User: How does a minibinder grip a helical surface where greasy side chains lie among charged ones, which are costly to shield from water? The target is a DUF86 domain-containing protein from Sphingomonas.

Target sequence: MKSSDATDLDRCELILELIAHVERRLGSKSEAEFLNDKDEIDLTAFRLSAIGETSNKLSAALRERHPGIYAMRNIIAHDYSTLEAALVWRAATERLNHLKSVCATEIGRRSQ

Starting binder: DDDDDDDDDDDDDDDFLERAVDRLYFRLVREFSEFLDEISGNSELVREAFSEYQRLVFSLFELLSEGVSEDKILAVDDEIADFRARFPSRASR

This is the structural model for those sequences.
């Protein structure tokens, strides 16, 4: 309990690392290319699932500082393996920016 | 000054063990992510690695539902450390 703030930093760092991997692999792909690449779909679903599991553990205090984080419920969902590939693409390309910003803010807040 | 506590009167074994499970999960996610980058392009191996990842994640969650103990954490830690050795991909470079 006393280390919940330090644990939030570890979670934010992992989330940012996973997002960076998603951006690196998908940044030059079209949706059509993604939908035809089963390995990329599976890898992206894995990373989204890990992002969701990790963000679900972020503390209540962090979530109160960032009320918009609740709008990312599909990132918090933990069963991307059953989602259609188009939903995986949308989550990976359109729905990570806010979480990325929250995590960067929290890491920067602690560094002060 | 006097409130500079160093936790020596507060021995939170359950919190420590649950944090250890979190660390194992972080390690597993990072190791699996790095391994997938190394084997990208080998679809059969990627599929096998993902199955093994899911099995290990299930083992971690079972620790939380069964009550966390140091012996069980060490057993899963050993499985995670041995994760890559269970794949023939080490010979396929």
């Amino acid at each position: 309990m006393k280390s919940s703030d330090a644990t939030d930093l570890d979670r934010c760092e992992l989330i940012l690392e996973l997002i960076a991997h998603v951006e690196r692999r998908l940044g030059s792909k079209s949706e059509a290319e993604f939908l035809n690449d089963k390995d990329e779909i599976d890898l992206t679903a894995f990373r989204l699932s890990a992002i969701g599991e990790t963000s679900n553990k972020l503390s209540a205090a962090l979530r109160e500082r960032h009320p918009g984080i609740y709008a990312m419920r599909n990132i918090i969902a933990h069963d991307y393996s059953t989602l259609e590939a188009a939903l995986v693409w949308r989550a990976a390309t359109e729905r990570l920016n806010h979480l990325k910003s929250v995590c960067a803010t929290e890491i920067g807040r602690r560094s002060q | 000054d006097d409130d500079d506590d160093d936790d020596d009167d507060d021995d939170d074994d359950d919190d420590f063990l649950e944090r250890a499970v979190d660390r194992l999960y972080f390690r597993l996610v990072r190791e699996f992510s790095e391994f997938l980058d190394e084997i990208s392009g080998n679809s059969e191996l990627v599929r096998e690695a993902f199955s093994e990842y899911q099995r290990l994640v299930f083992s971690l969650f079972e620790l939380l539902s069964e009550g966390v103990s140091e012996d069980k954490i060490l057993a899963v830690d050993d499985e995670i450390a041995d994760f890559r050795a269970r794949f023939p991909s080490r010979a396929s470079r």

Model: It has to cover the nonpolar groups while leaving the charges paired or solvated. All structures and binding outcomes here are computed, not measured.

User: The first trial makes S40L, in a binder loop. What happens?

Model: It is predicted to bind better and becomes the running best. Serine only grazes target R25, whereas leucine rests against target D39, E40 and L43. The larger, nonpolar side chain probably helps by covering L43.

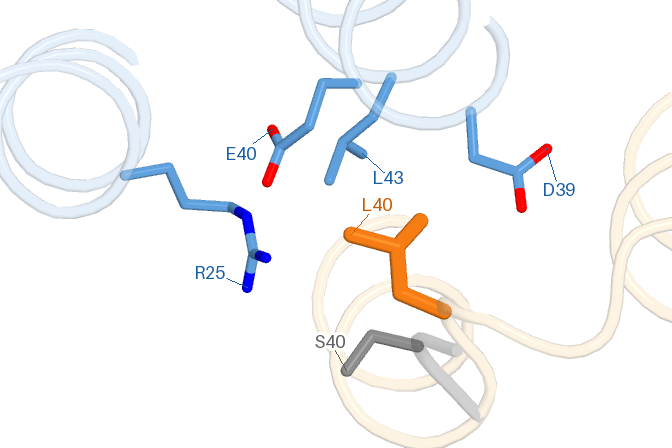
S40L near target R25, D39, E40 and L43, with the old side chain gray, the new one orange and target residues blue. These views use one predicted model apiece and draw its polar contacts as dashes; the text follows the consensus of the predictions, so the two can differ.

User: What about D37G, in the binder's first helix?

Model: That is a large predicted loss, so aspartate stays. It forms salt bridges with target R24, R25 and R47, and with glycine the binder cannot be placed reliably. Removing the side chain may cost both contact and helix stability.

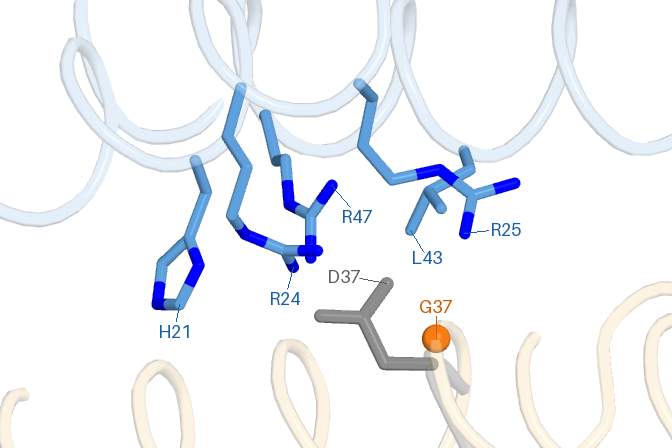
D37G with target H21, R24, R25, L43 and R47.

User: And L40E, back in the loop?

Model: The modelled interaction gets weaker, and leucine is kept. Glutamate gives up leucine's packing and merely brushes target D39, which also loses its hydrogen bond to binder S43. An acid probably sits poorly beside target D39 and E40.

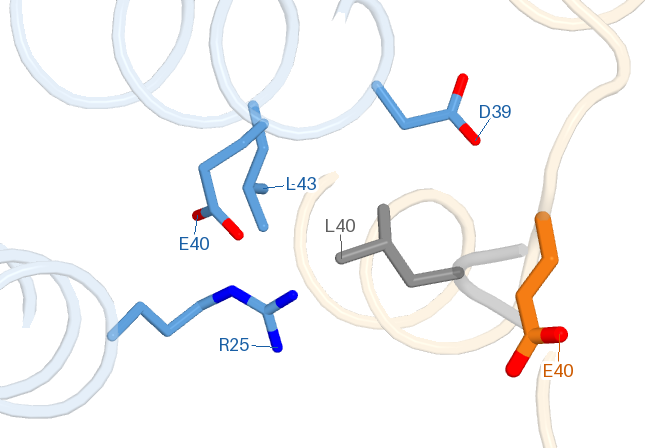
L40E with target R25, D39, E40 and L43.

User: How does D12E fare, early in the first helix?

Model: It is predicted to be tolerated, with no gain, and is not kept. Aspartate scarcely reaches target K2 and glutamate finds no lasting partner, so little seems at stake.

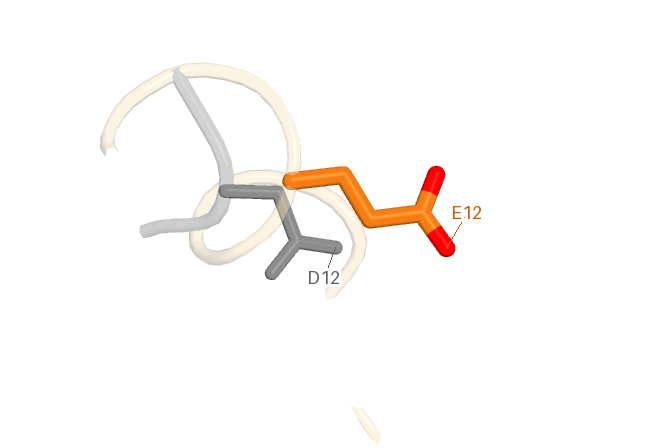
D12E, with the old binder laid onto the new pose and no target residue close enough to draw.

User: What does R30H do, further along that helix?

Model: The variant is expected to be a weaker binder, so arginine stays. Arginine lies against target L14 and forms a salt bridge with target E17, while histidine offers only a hydrogen bond to E17. Its shorter reach and mostly neutral ring may explain the difference.

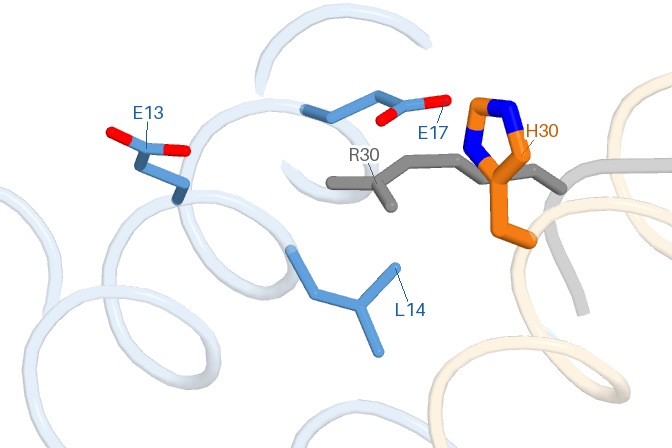
R30H with target E13, L14 and E17.

User: And D22W, in the same helix?

Model: It is predicted to be damaging and is dropped. Aspartate pairs with target R11 and K57, whereas tryptophan just leans on K57. The added bulk apparently cannot repay the lost salt bridges.

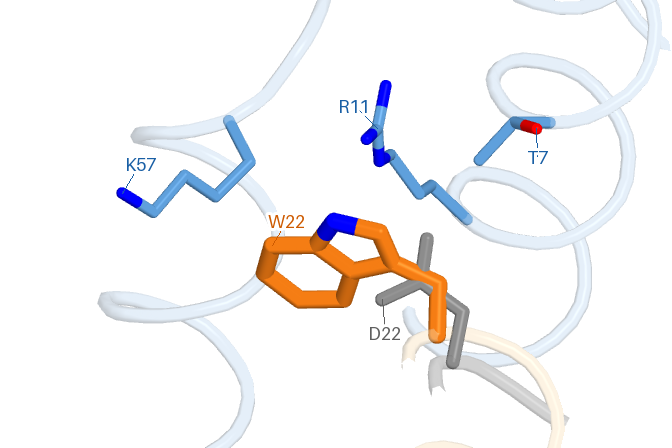
D22W with target T7, R11 and K57.

User: What about R47H, in the binder's second helix?

Model: Predicted binding is about the same, and the running best stands. The binder's arginine has no steady partner, while histidine hydrogen-bonds to target K38. Such a bond may do little more than replace one to water.

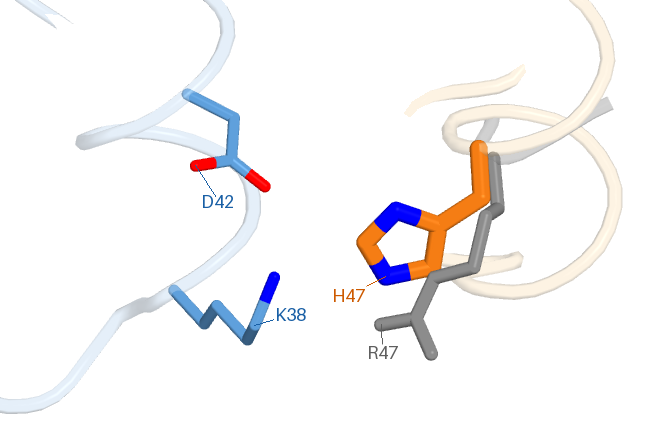
Binder R47H with target K38 and D42.

User: How does D37E turn out?

Model: It is a predicted gain and joins S40L in the running best. Glutamate keeps the salt bridges to target R24, R25 and R47 and adds packing against target R25 and L43. Binder V29 also meets target F46. The extra methylene plausibly supplies nonpolar contact without sacrificing the charge.

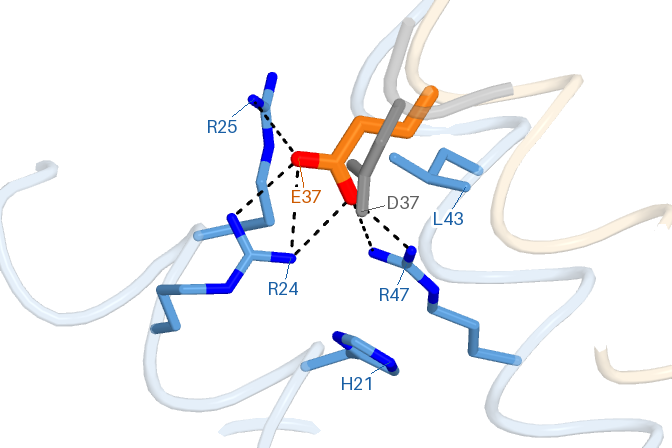
D37E with target H21, R24, R25, L43 and R47.

User: And R23V+L36V, both in the first helix?

Model: The pair is predicted to be neutral and is not carried forward. Position 23 loses only a glancing contact with target D10. At 36, valine still reaches target L43 but no longer F46. Hydrogen bonds gained from binder R19 to target T7 and binder S43 to target D39 may compensate.

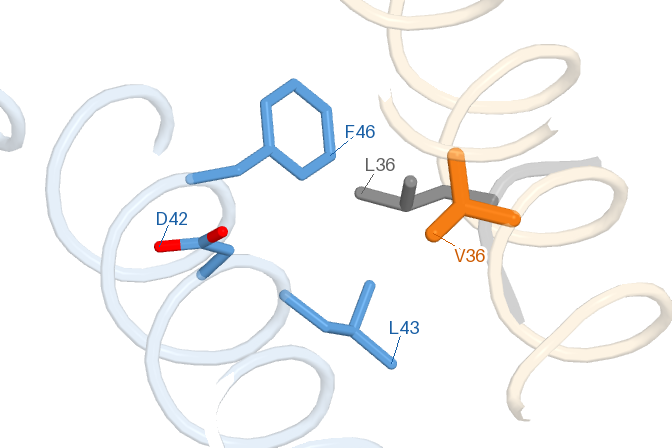
L36V with target D42, L43 and F46.

User: What comes of S33T, in that helix too?

Model: It is predicted to bind far worse, so serine stays. Threonine keeps a hydrogen bond to target R47 but loses serine's backbone bond to it, and touches target F46 while binder V29 loses that contact. The added methyl may crowd a tight spot, though these contacts hardly explain so large an effect.

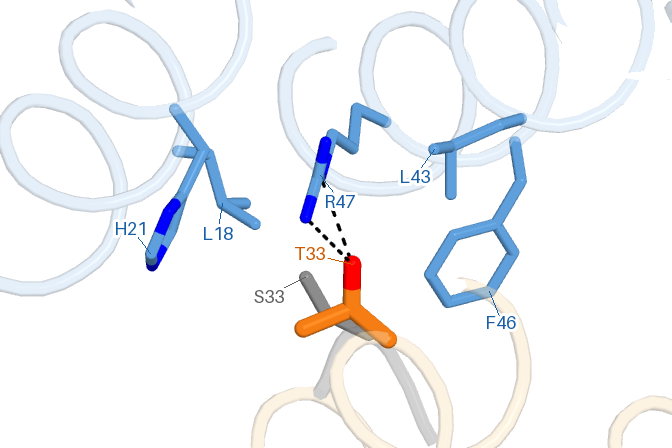
S33T with target L18, H21, L43, F46 and R47.

User: And I39M, at the end of the first helix?

Model: The modelled interaction is essentially unchanged, and isoleucine remains. Neither side chain holds a steady contact with the target, which probably explains the indifference.

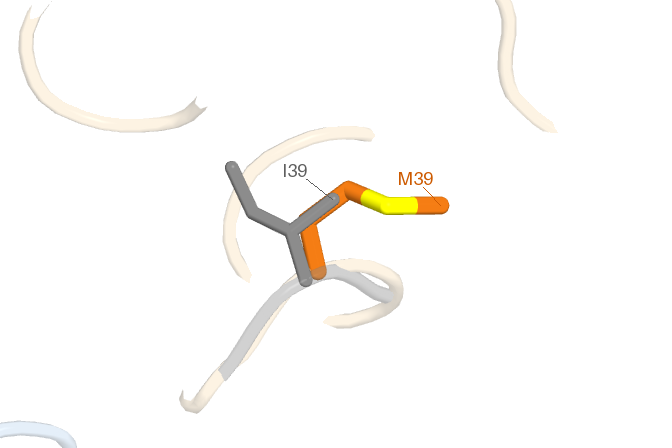
I39M, with no target residue close enough to draw.

User: What does E37R do?

Model: The modelled interaction gets much weaker, so the change is rejected. Glutamate's salt bridges give way to a positive charge near target R25 and R47, which likely repel it. Binder S33 also loses its backbone hydrogen bond to target R47.

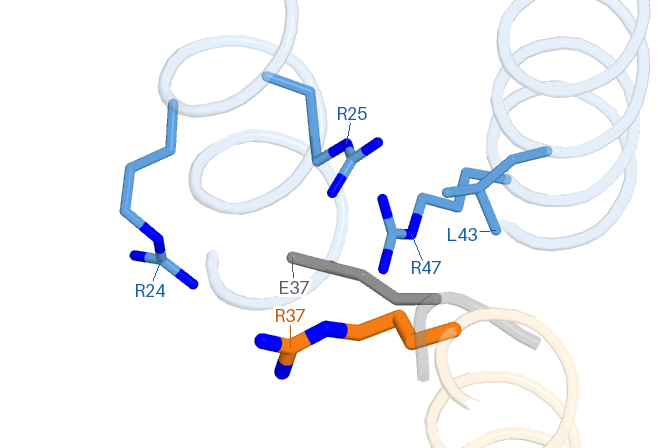
E37R with target R24, R25, L43 and R47.

User: How about R23N?

Model: It is expected to bind about as well and is not adopted. Asparagine, like arginine, only skims target D10. Together with the valine trial, this suggests that position 23 contributes little.

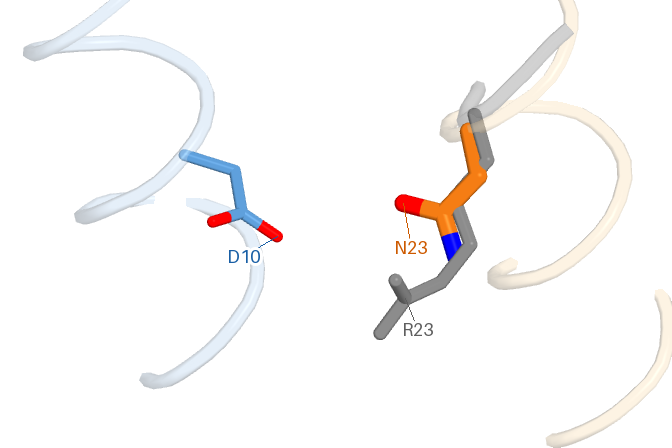
R23N with target D10.

User: And R30Y+S43Y, in the first and second helices?

Model: Together they are predicted to be severely damaging, and neither is kept. Binder Y30 touches target L14 and E17, but a hydrogen bond replaces arginine's salt bridge to E17. Binder Y43 loses serine's faint contact with target D39. The missing charge could matter, as with histidine, but neither change is tested alone.

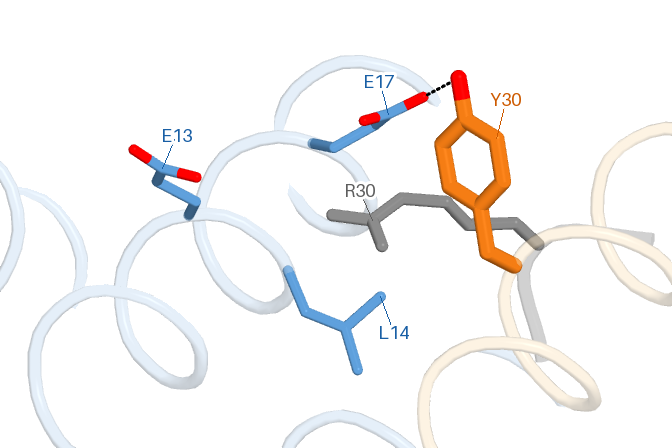
R30Y with target E13, L14 and E17.

User: What happens with E18I, in the first helix?

Model: It is predicted to be tolerated, without displacing the running best. Glutamate's salt bridge to target R11 disappears, and isoleucine makes no lasting contact. That bridge seems dispensable, perhaps because binder D22 also pairs with R11.

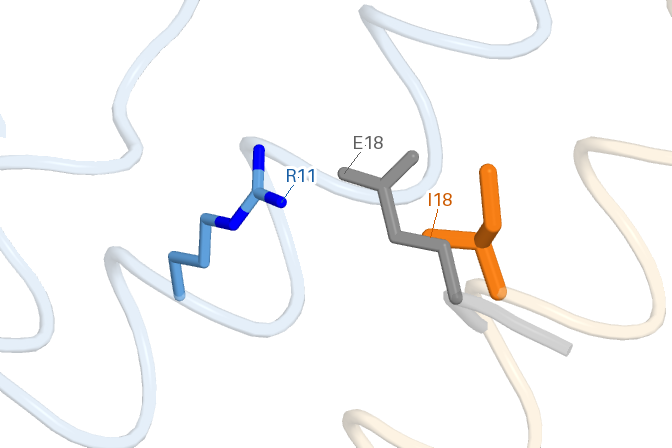
E18I with target R11.

User: And D6G, in the loop at the binder's acidic N-terminus?

Model: There is no real predicted gain or loss, so aspartate stays. Neither residue engages the target steadily.

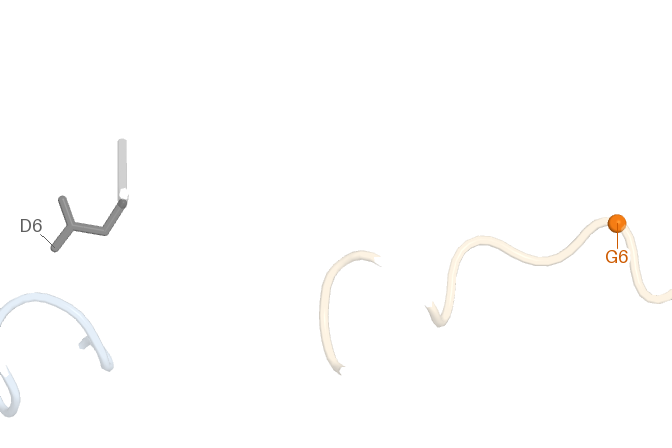
D6G, with the old binder laid onto the new pose and no target residue close enough to draw.

User: What about D15E+E37W, both in the first helix?

Model: The pair is predicted to be advantageous and enters the running best. Binder E15 hydrogen-bonds to target S3, where aspartate had no steady partner. Binder W37 gives up the arginine salt bridges but still lies against target L43.

The pose also shifts. Binder Y25 gains a hydrogen bond to the backbone of target A50, and binder S33 and V46 settle against target F46 and D42, respectively. Meanwhile binder V29 leaves target L18, and binder R30 leaves target L14 and E17. The new fit may outweigh the lost charge pairs, but neither change can be credited alone.

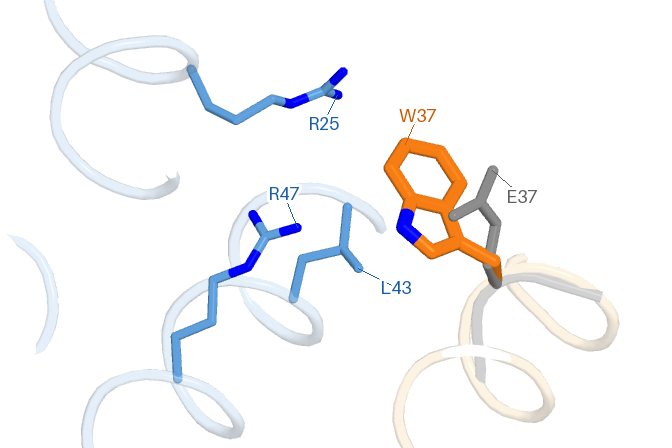
E37W with target R25, L43 and R47, the old binder laid onto the new pose.

User: Which design is best overall?

Model: The one carrying D15E+D37W+S40L, which is expected to be a far stronger binder than the start.

Final binder: DDDDDDDDDDDDDDEFLERAVDRLYFRLVREFSEFLWEILGNSELVREAFSEYQRLVFSLFELLSEGVSEDKILAVDDEIADFRARFPSRASR

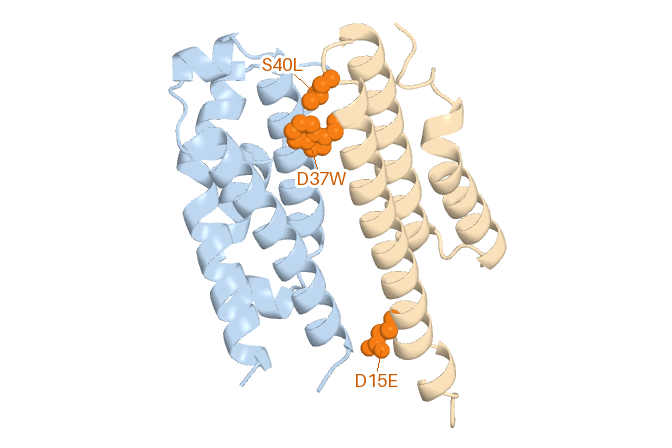
The final complex, with the target pale blue, the binder pale orange and side chains that differ from the start as orange spheres.

User: So what does this target want from a binder?

Model: The predictions favor nonpolar cover over target L43 and F46, supplied by binder V29, F32, L36, W37, L40, F50 and Y53, with binder F26 over target L14. Several of these are never varied, so their roles rest on modelled contacts alone.

On the binder, they favor leucine at 40, a small serine at 33 and aspartate at 22, facing target R11 and K57. Arginine is preferred at 30, at least before the pose shifts. Position 37 seems to want a side chain that reaches target L43: glutamate, or tryptophan when accompanied by E15.

They argue against glycine or arginine at 37, threonine at 33, glutamate at 40, tryptophan at 22, histidine at 30 and the tyrosine pair at 30 and 43.